Substitutions in a minibinder against a septum formation-related protein

The target, a septum formation-related domain-containing protein from Actinomycetospora (possibly one domain of it): MVFAAGALVGGWRPFSSQPDVYTFGPGGDLPAFTLFDGQCATGTLGAGTAYTDSTNTPCGDPHDVEVVGTGTPLNSSREVSYPGAAAFADYGRAFCAMVVASGQVAESSGGVDKSDLRVAAVVPAQAVFDEPNGTASGSSGGRLVSCVISRSDGQKLTDRFAVI

The starting binder, an 87-residue minibinder: RSWVFYFIKDFLSRWNRSSFFLYLMFDYFDDDDDDDDDDEEIFLEEADAYLEEMKEEYKESGSSDLVEVFEIMLRLAREELEEIRNQ

Modelled complex:
Amino acid sequence: MVFAAGALVGGWRPFSSQPDVYTFGPGGDLPAFTLFDGQCATGTLGAGTAYTDSTNTPCGDPHDVEVVGTGTPLNSSREVSYPGAAAFADYGRAFCAMVVASGQVAESSGGVDKSDLRVAAVVPAQAVFDEPNGTASGSSGGRLVSCVISRSDGQKLTDRFAVI
Amino acid sequence: RSWVFYFIKDFLSRWNRSSFFLYLMFDYFDDDDDDDDDDEEIFLEEADAYLEEMKEEYKESGSSDLVEVFEIMLRLAREELEEIRNQ
């Protein structure tokens, strides 16, 4: 999908400067990403936020992002080469589309509809993939793939969307 | 083993654990230290069949977002199969 057209599906916009996939770690779009499933945080993806314990926010308080899905398909214990940014982006998009489409995200929460959310994948940058136990990652390691929702209009969310 | 194998393996384990679990049992004894292209090819061929079946099922139910998901995974599997077969 051309990035502009993809913004019309899954919360993407034709003229948005916001990508649907972000990398974390040195050389990536985000300096750090230590969030887990169900965690909410302040700071937007577009701002290049370093998501650490200091950005964590109770999901009932105003927050910019929520993690609604995670996976570790290329577990750090495996002898696998870095796939490249394009391949990781493809996987991240498919994984997060599955999370959003398969009932793992509530249809509405706190007066906000699922259709008003933007979804983006967060995947490791190569440096973190190659050094998975560094400080840029959380306890899930430097090969984590995450699905992050935010409000399409840039306003804050005040309730949890992840279906636990 | 290739990253495609692991991406698809992880994706399928989340989607249909009973069938994928049985496949994992057959693949488990081959994890000593060598990835065999024949074993990966067999896995990807079986994954392709399953992904295509699921895609058609969601297409009939009108779940276009899920159809797109399975199309991406099918594309990854088929590109890797072509590379394996051309070696």

The site on the target has a strand at T70 and G71, a loop running from T72 through P83, and a helical surface from A87 to A101. The binder's first helix lies across all three, with W3, Y6 and F7 toward the loop and D10, F11, R14 and W15 toward the strand and helix. Its fourth helix brings L66, V69, I72 and M73 against the target's helix.

All structures and binding outcomes here come from computer prediction, and none has been measured in an experiment. Each mutant is compared with the parent sequence, meaning the best design up to that point.

Q: The binder's Y6, in the first helix, rests against the target's loop residues L74, R78 and V80. Is the Y6A mutant predicted to bind worse than the parent sequence?

A: Yes, it is predicted to be worse, and the parent stays. The mutant cannot be placed on the target with confidence, so its contacts are unknown. Alanine leaves only a methyl group in place of the ring, probably too little to cover this stretch of loop.

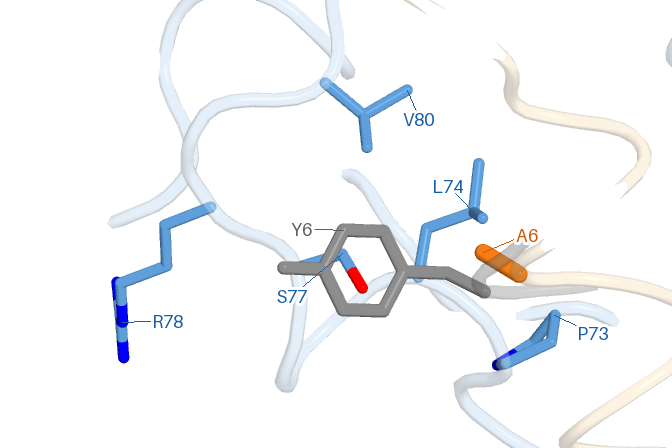
Y6A, with the old side chain in gray, the new one in orange, and target residues P73, L74, S77, R78 and V80 in blue. In every panel, a dashed line is a polar contact in that particular model; a bond that most other predictions lack is treated as absent in the text.

Q: The binder's R14 hydrogen-bonds to the backbone of the target's T70 and lies along F95 and M98. Can you say whether R14E raises predicted binding?

A: It doesn't; it lowers it, and R14 stays. Glutamate still touches F95 and M98 but loses the hydrogen bond. Contacts also rearrange along the helix: the binder's W3 and Y6 leave the target's L74, and Y6 trades R78 for S77, while the binder's F7 reaches A87 and D10 bonds to the L74 backbone. A negative charge may sit poorly beside the hydrophobic F95 and M98.

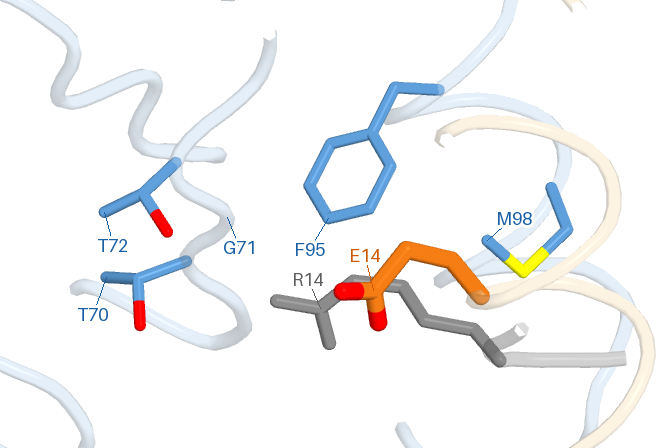
R14E beside target residues T70, G71, T72, F95 and M98.

Q: The binder's D10 touches the target's P73 and hydrogen-bonds to Y91. Would D10L hurt how the binder sticks to the target?

A: Yes, it is predicted to hurt badly, and it is dropped. No reliable binding arrangement emerges. Leucine cannot hydrogen-bond to the tyrosine hydroxyl, which suggests that this position needs a polar partner for Y91.

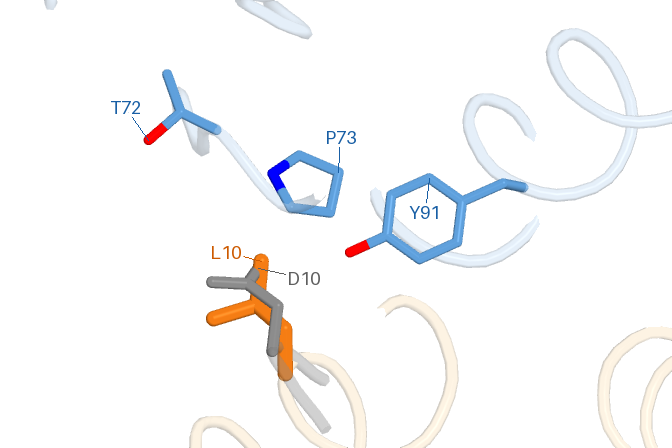
D10L beside target residues T72, P73 and Y91.

Q: The binder's R14 still bridges the target's T70 backbone, F95 and M98. Is the R14I mutant predicted to bind worse than the parent?

A: No, it comes out about equivalent, and the parent is kept. Isoleucine holds on to F95 and M98 without bonding to T70. That bond therefore looks dispensable, and glutamate's setback more likely came from its charge.

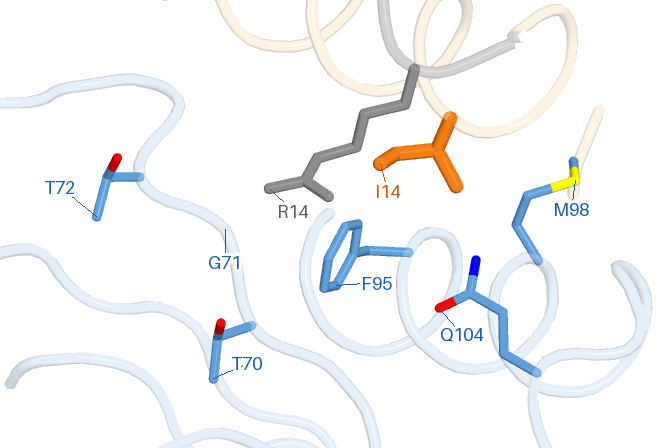
R14I with target residues T70, G71, T72, F95, M98 and Q104.

Q: The binder's F7 sits among the target's P73, L74, P83, F88 and Y91, where loop meets helix. Does F7Y raise predicted binding?

A: It doesn't; it lowers it, so F7 stays. The mutant's position on the target is uncertain. Tyrosine adds only a hydroxyl, but this largely hydrophobic pocket may offer it neither room nor a hydrogen-bonding partner.

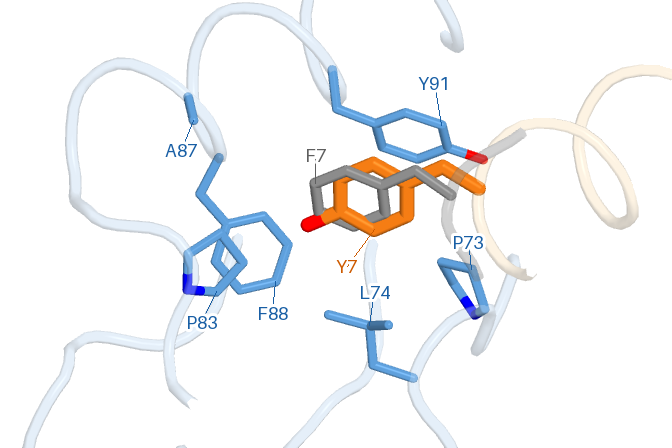
F7Y among target residues P73, L74, P83, A87, F88 and Y91.

Q: The binder's W15, late in the first helix, leans on the target's M98. Would W15A hurt binding?

A: No, it should actually help, according to the prediction, and this mutant becomes the parent sequence. Alanine only grazes M98. The binder's F11 gains contact with the target's A94, while the binder's I72 loses it. Perhaps the bulky tryptophan kept the helix from settling closer, though these small shifts do not establish the cause.

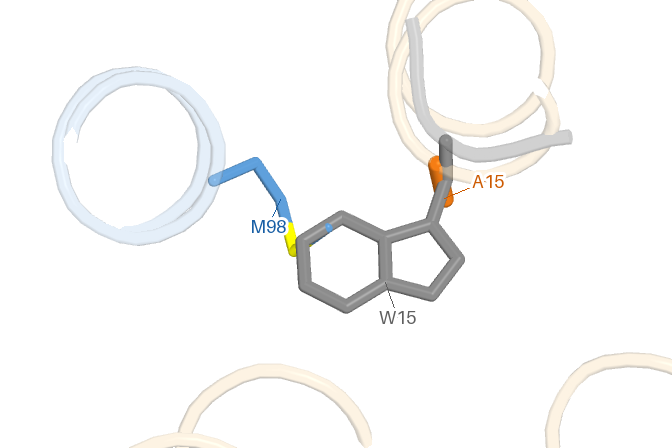
W15A near target residue M98, with the old binder overlaid on the new pose.

Q: The binder's R17 lies in the loop after the first helix and has no consistent contact with the target. Is R17Q predicted to bind worse than the new parent?

A: No, it is about equivalent, and it is not carried forward. Glutamine also stays clear of the target, so removing this charge probably changes little at the interface.

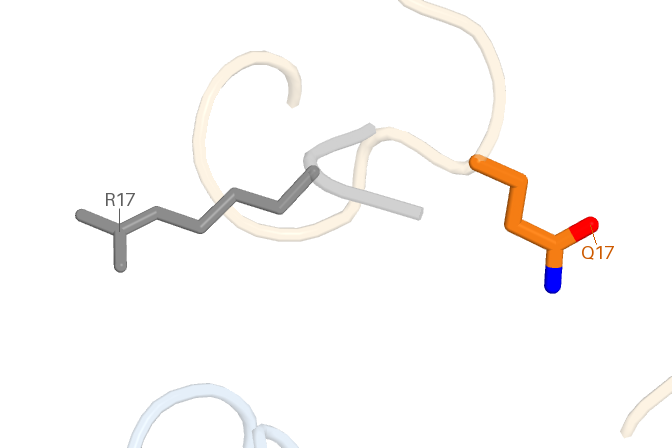
R17Q, with the old binder overlaid on the new pose and no target residue near enough to draw.

Q: Back at the binder's D10, which touches the target's P73 and hydrogen-bonds to Y91, can you say whether D10H raises predicted binding?

A: It does, and the parent now carries W15A and D10H. Histidine keeps the hydrogen bond to Y91, and its ring lies against G71, P73, Y91 and F95. The binder's neighboring F11 also gains contact with Y91, including a hydrogen bond through its own backbone. Histidine seems to combine the polar link that leucine could not make with more contact surface than aspartate offers.

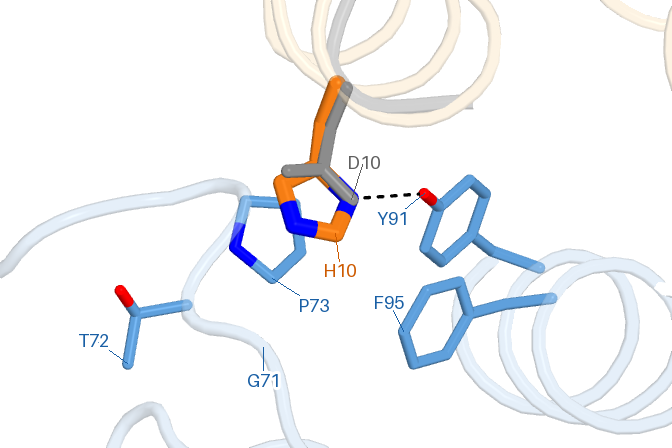
D10H among target residues G71, T72, P73, Y91 and F95.

Q: In this parent, the binder's Y6 still covers the target's L74, R78 and V80. Would Y6A hurt binding here?

A: Yes, it is again predicted to hurt, and Y6 stays. Alanine only brushes P73 and L74. In the binder's fourth helix, I72 loses the target's D90 and M73 loses A94. The ring may steady the whole binder as well as covering the loop, and the gains elsewhere do not appear to replace it.

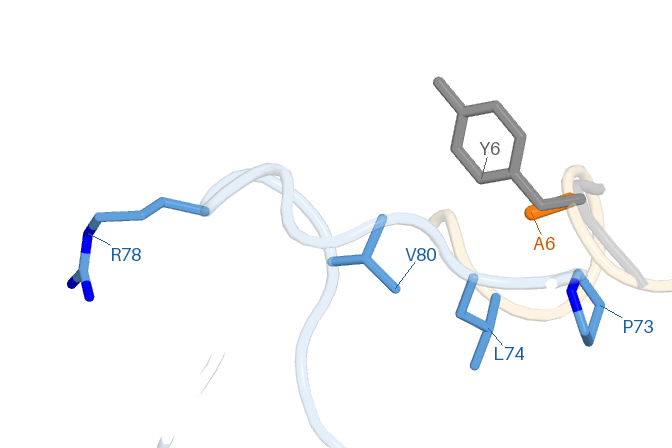
Y6A beside target residues P73, L74, R78 and V80.

Q: With H10 in place, the binder's R17 still makes no lasting target contact. Is R17Q predicted to be worse in this setting?

A: No, it is once more about equivalent, and the parent is unchanged. Glutamine forms no stable contact either, consistent with a position outside the working interface.

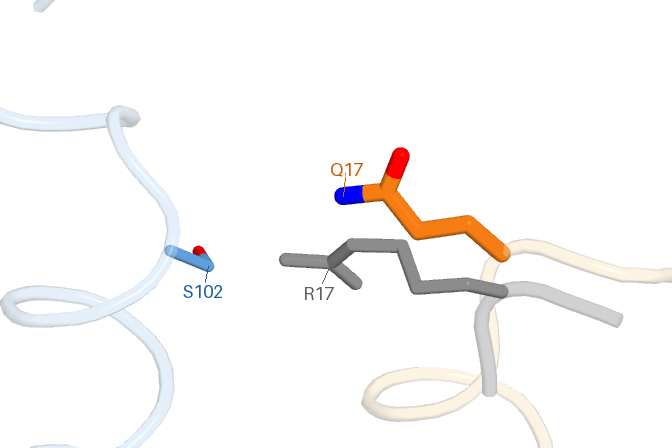
R17Q with target residue S102.

Q: The binder's V69, in the fourth helix, touches A94 on the target's helix. Does V69A raise predicted binding?

A: It does, and V69A joins W15A and D10H in the parent. Alanine still reaches A94, and the binder's L66 gains contact with the target's M98. A smaller side chain may let the two helices fit more snugly. Alanine also favors helix formation more than valine does, which could contribute.

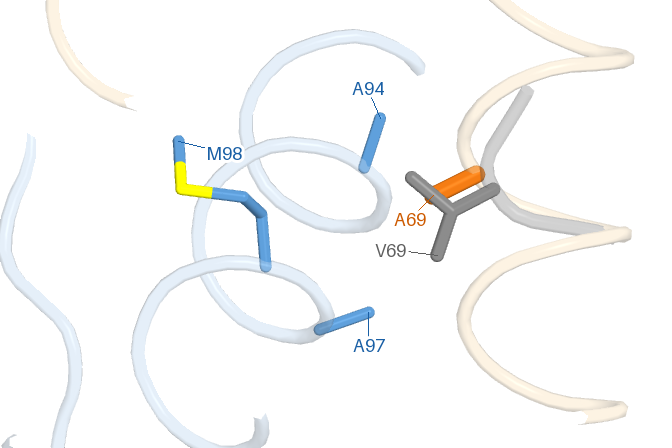
V69A facing target residues A94, A97 and M98.

Q: The binder's F21, in the second helix, has no regular contact with the target. Would F21E hurt binding?

A: No, it is predicted to have no real effect, and it is not kept. Glutamate does not engage the target either, which is probably why so large a change in chemistry is tolerated.

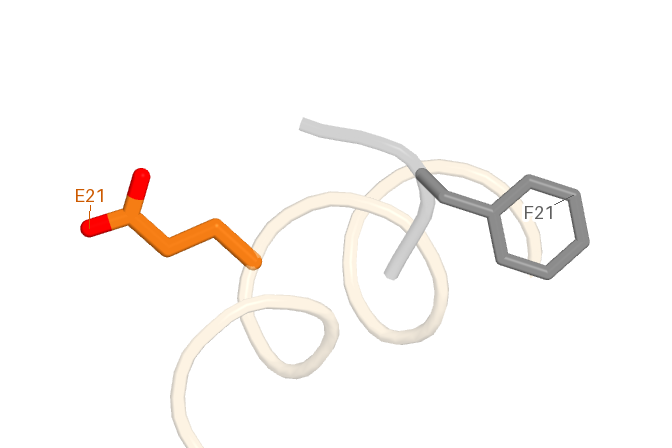
F21E, with the old binder overlaid on the new pose and no target residue close enough to show.

Q: In the current parent, the binder's I72 lies against D90 and A94 of the target's helix. Is I72H predicted to bind worse?

A: Yes, far worse, so I72 stays. The binder adopts a different pose, in which histidine has no dependable target contact. A flat, polar ring probably cannot reproduce isoleucine's compact hydrophobic fit against this helix.

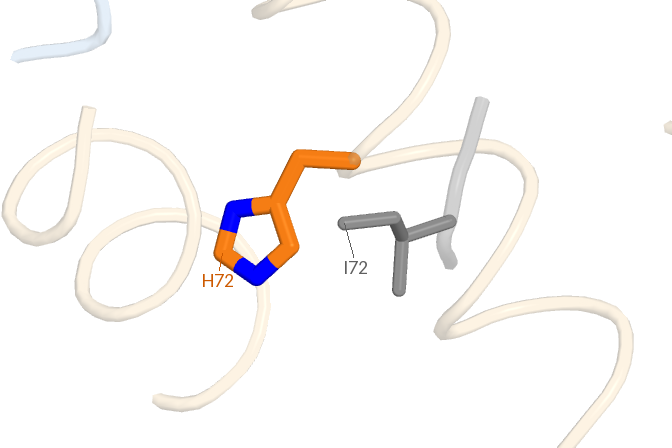
I72H, with the old binder overlaid on the new pose and no target residue within drawing range.

Q: The binder's R14 continues to bond to the target's T70 backbone and touch F95 and M98. Can you say whether R14Q raises predicted binding?

A: It doesn't; predicted binding is about flat, and the parent stands. Glutamine keeps only the F95 contact, and the binder's Y6 loses the target's R78. Glutamine resembles glutamate in shape but is neutral, which supports the idea that negative charge is what this position dislikes.

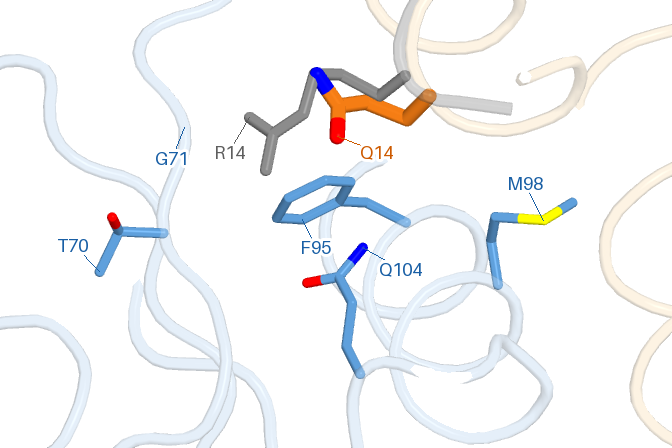
R14Q with target residues T70, G71, F95, M98 and Q104.

Q: The binder's Y6 lies over the target's L74, R78 and V80. Would Y6V hurt how the binder sticks?

A: Yes, it is predicted to hurt severely, and it is rejected. The binder shifts, valine finds no consistent contact, and the binder's W3 loses the target's L74. Like alanine, valine seems too short to span the loop, and its branching may also strain the binder's helix.

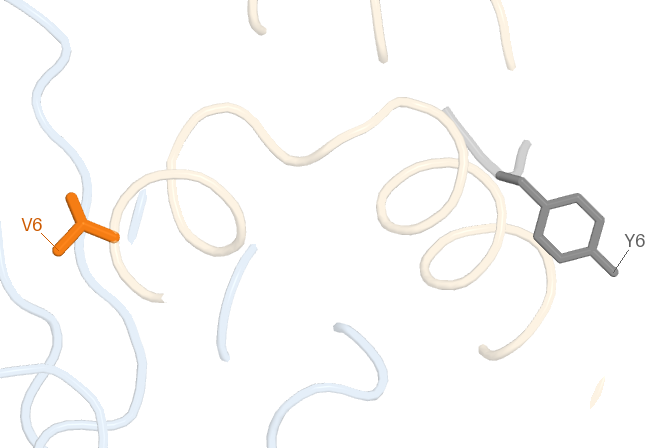
Y6V, with the old binder overlaid on the new pose and no target residue near enough to draw.

The best design overall carries D10H, W15A and V69A: RSWVFYFIKHFLSRANRSSFFLYLMFDYFDDDDDDDDDDEEIFLEEADAYLEEMKEEYKESGSSDLVEAFEIMLRLAREELEEIRNQ

It is predicted to bind far better than the starting binder, and its interface is modelled with confidence. That interface also includes a hydrogen bond from the binder's D31 backbone to the target's R78, and a salt bridge from the binder's R75 to the target's D90. No mutant tests either one directly.

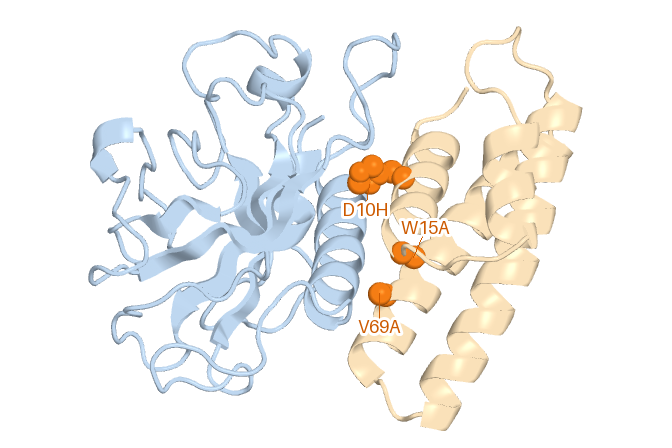
The whole final complex, with the target in pale blue, the binder in pale orange, and side chains that differ from the start as orange spheres.

For this target, the predictions favor a first helix with aromatic side chains toward the loop. Binder position 6 does best with tyrosine over the target's L74, R78 and V80, and position 7 with phenylalanine in the pocket formed by P73, L74, P83, F88 and Y91. Position 10 appears to need a hydrogen bond to the target's Y91, and histidine supplies it while also reaching F95. The binder's W3, F11, L66 and M73 add hydrophobic contacts, though their importance is untested.

Against the target's helix, the predictions favor alanine at binder positions 15 and 69, and isoleucine at 72. Position 14 accepts arginine, isoleucine or glutamine, and the substitutions tried at 17 and 21 make little difference. They argue against short side chains at 6, an added hydroxyl at 7, leucine at 10, a negative charge at 14 and histidine at 72.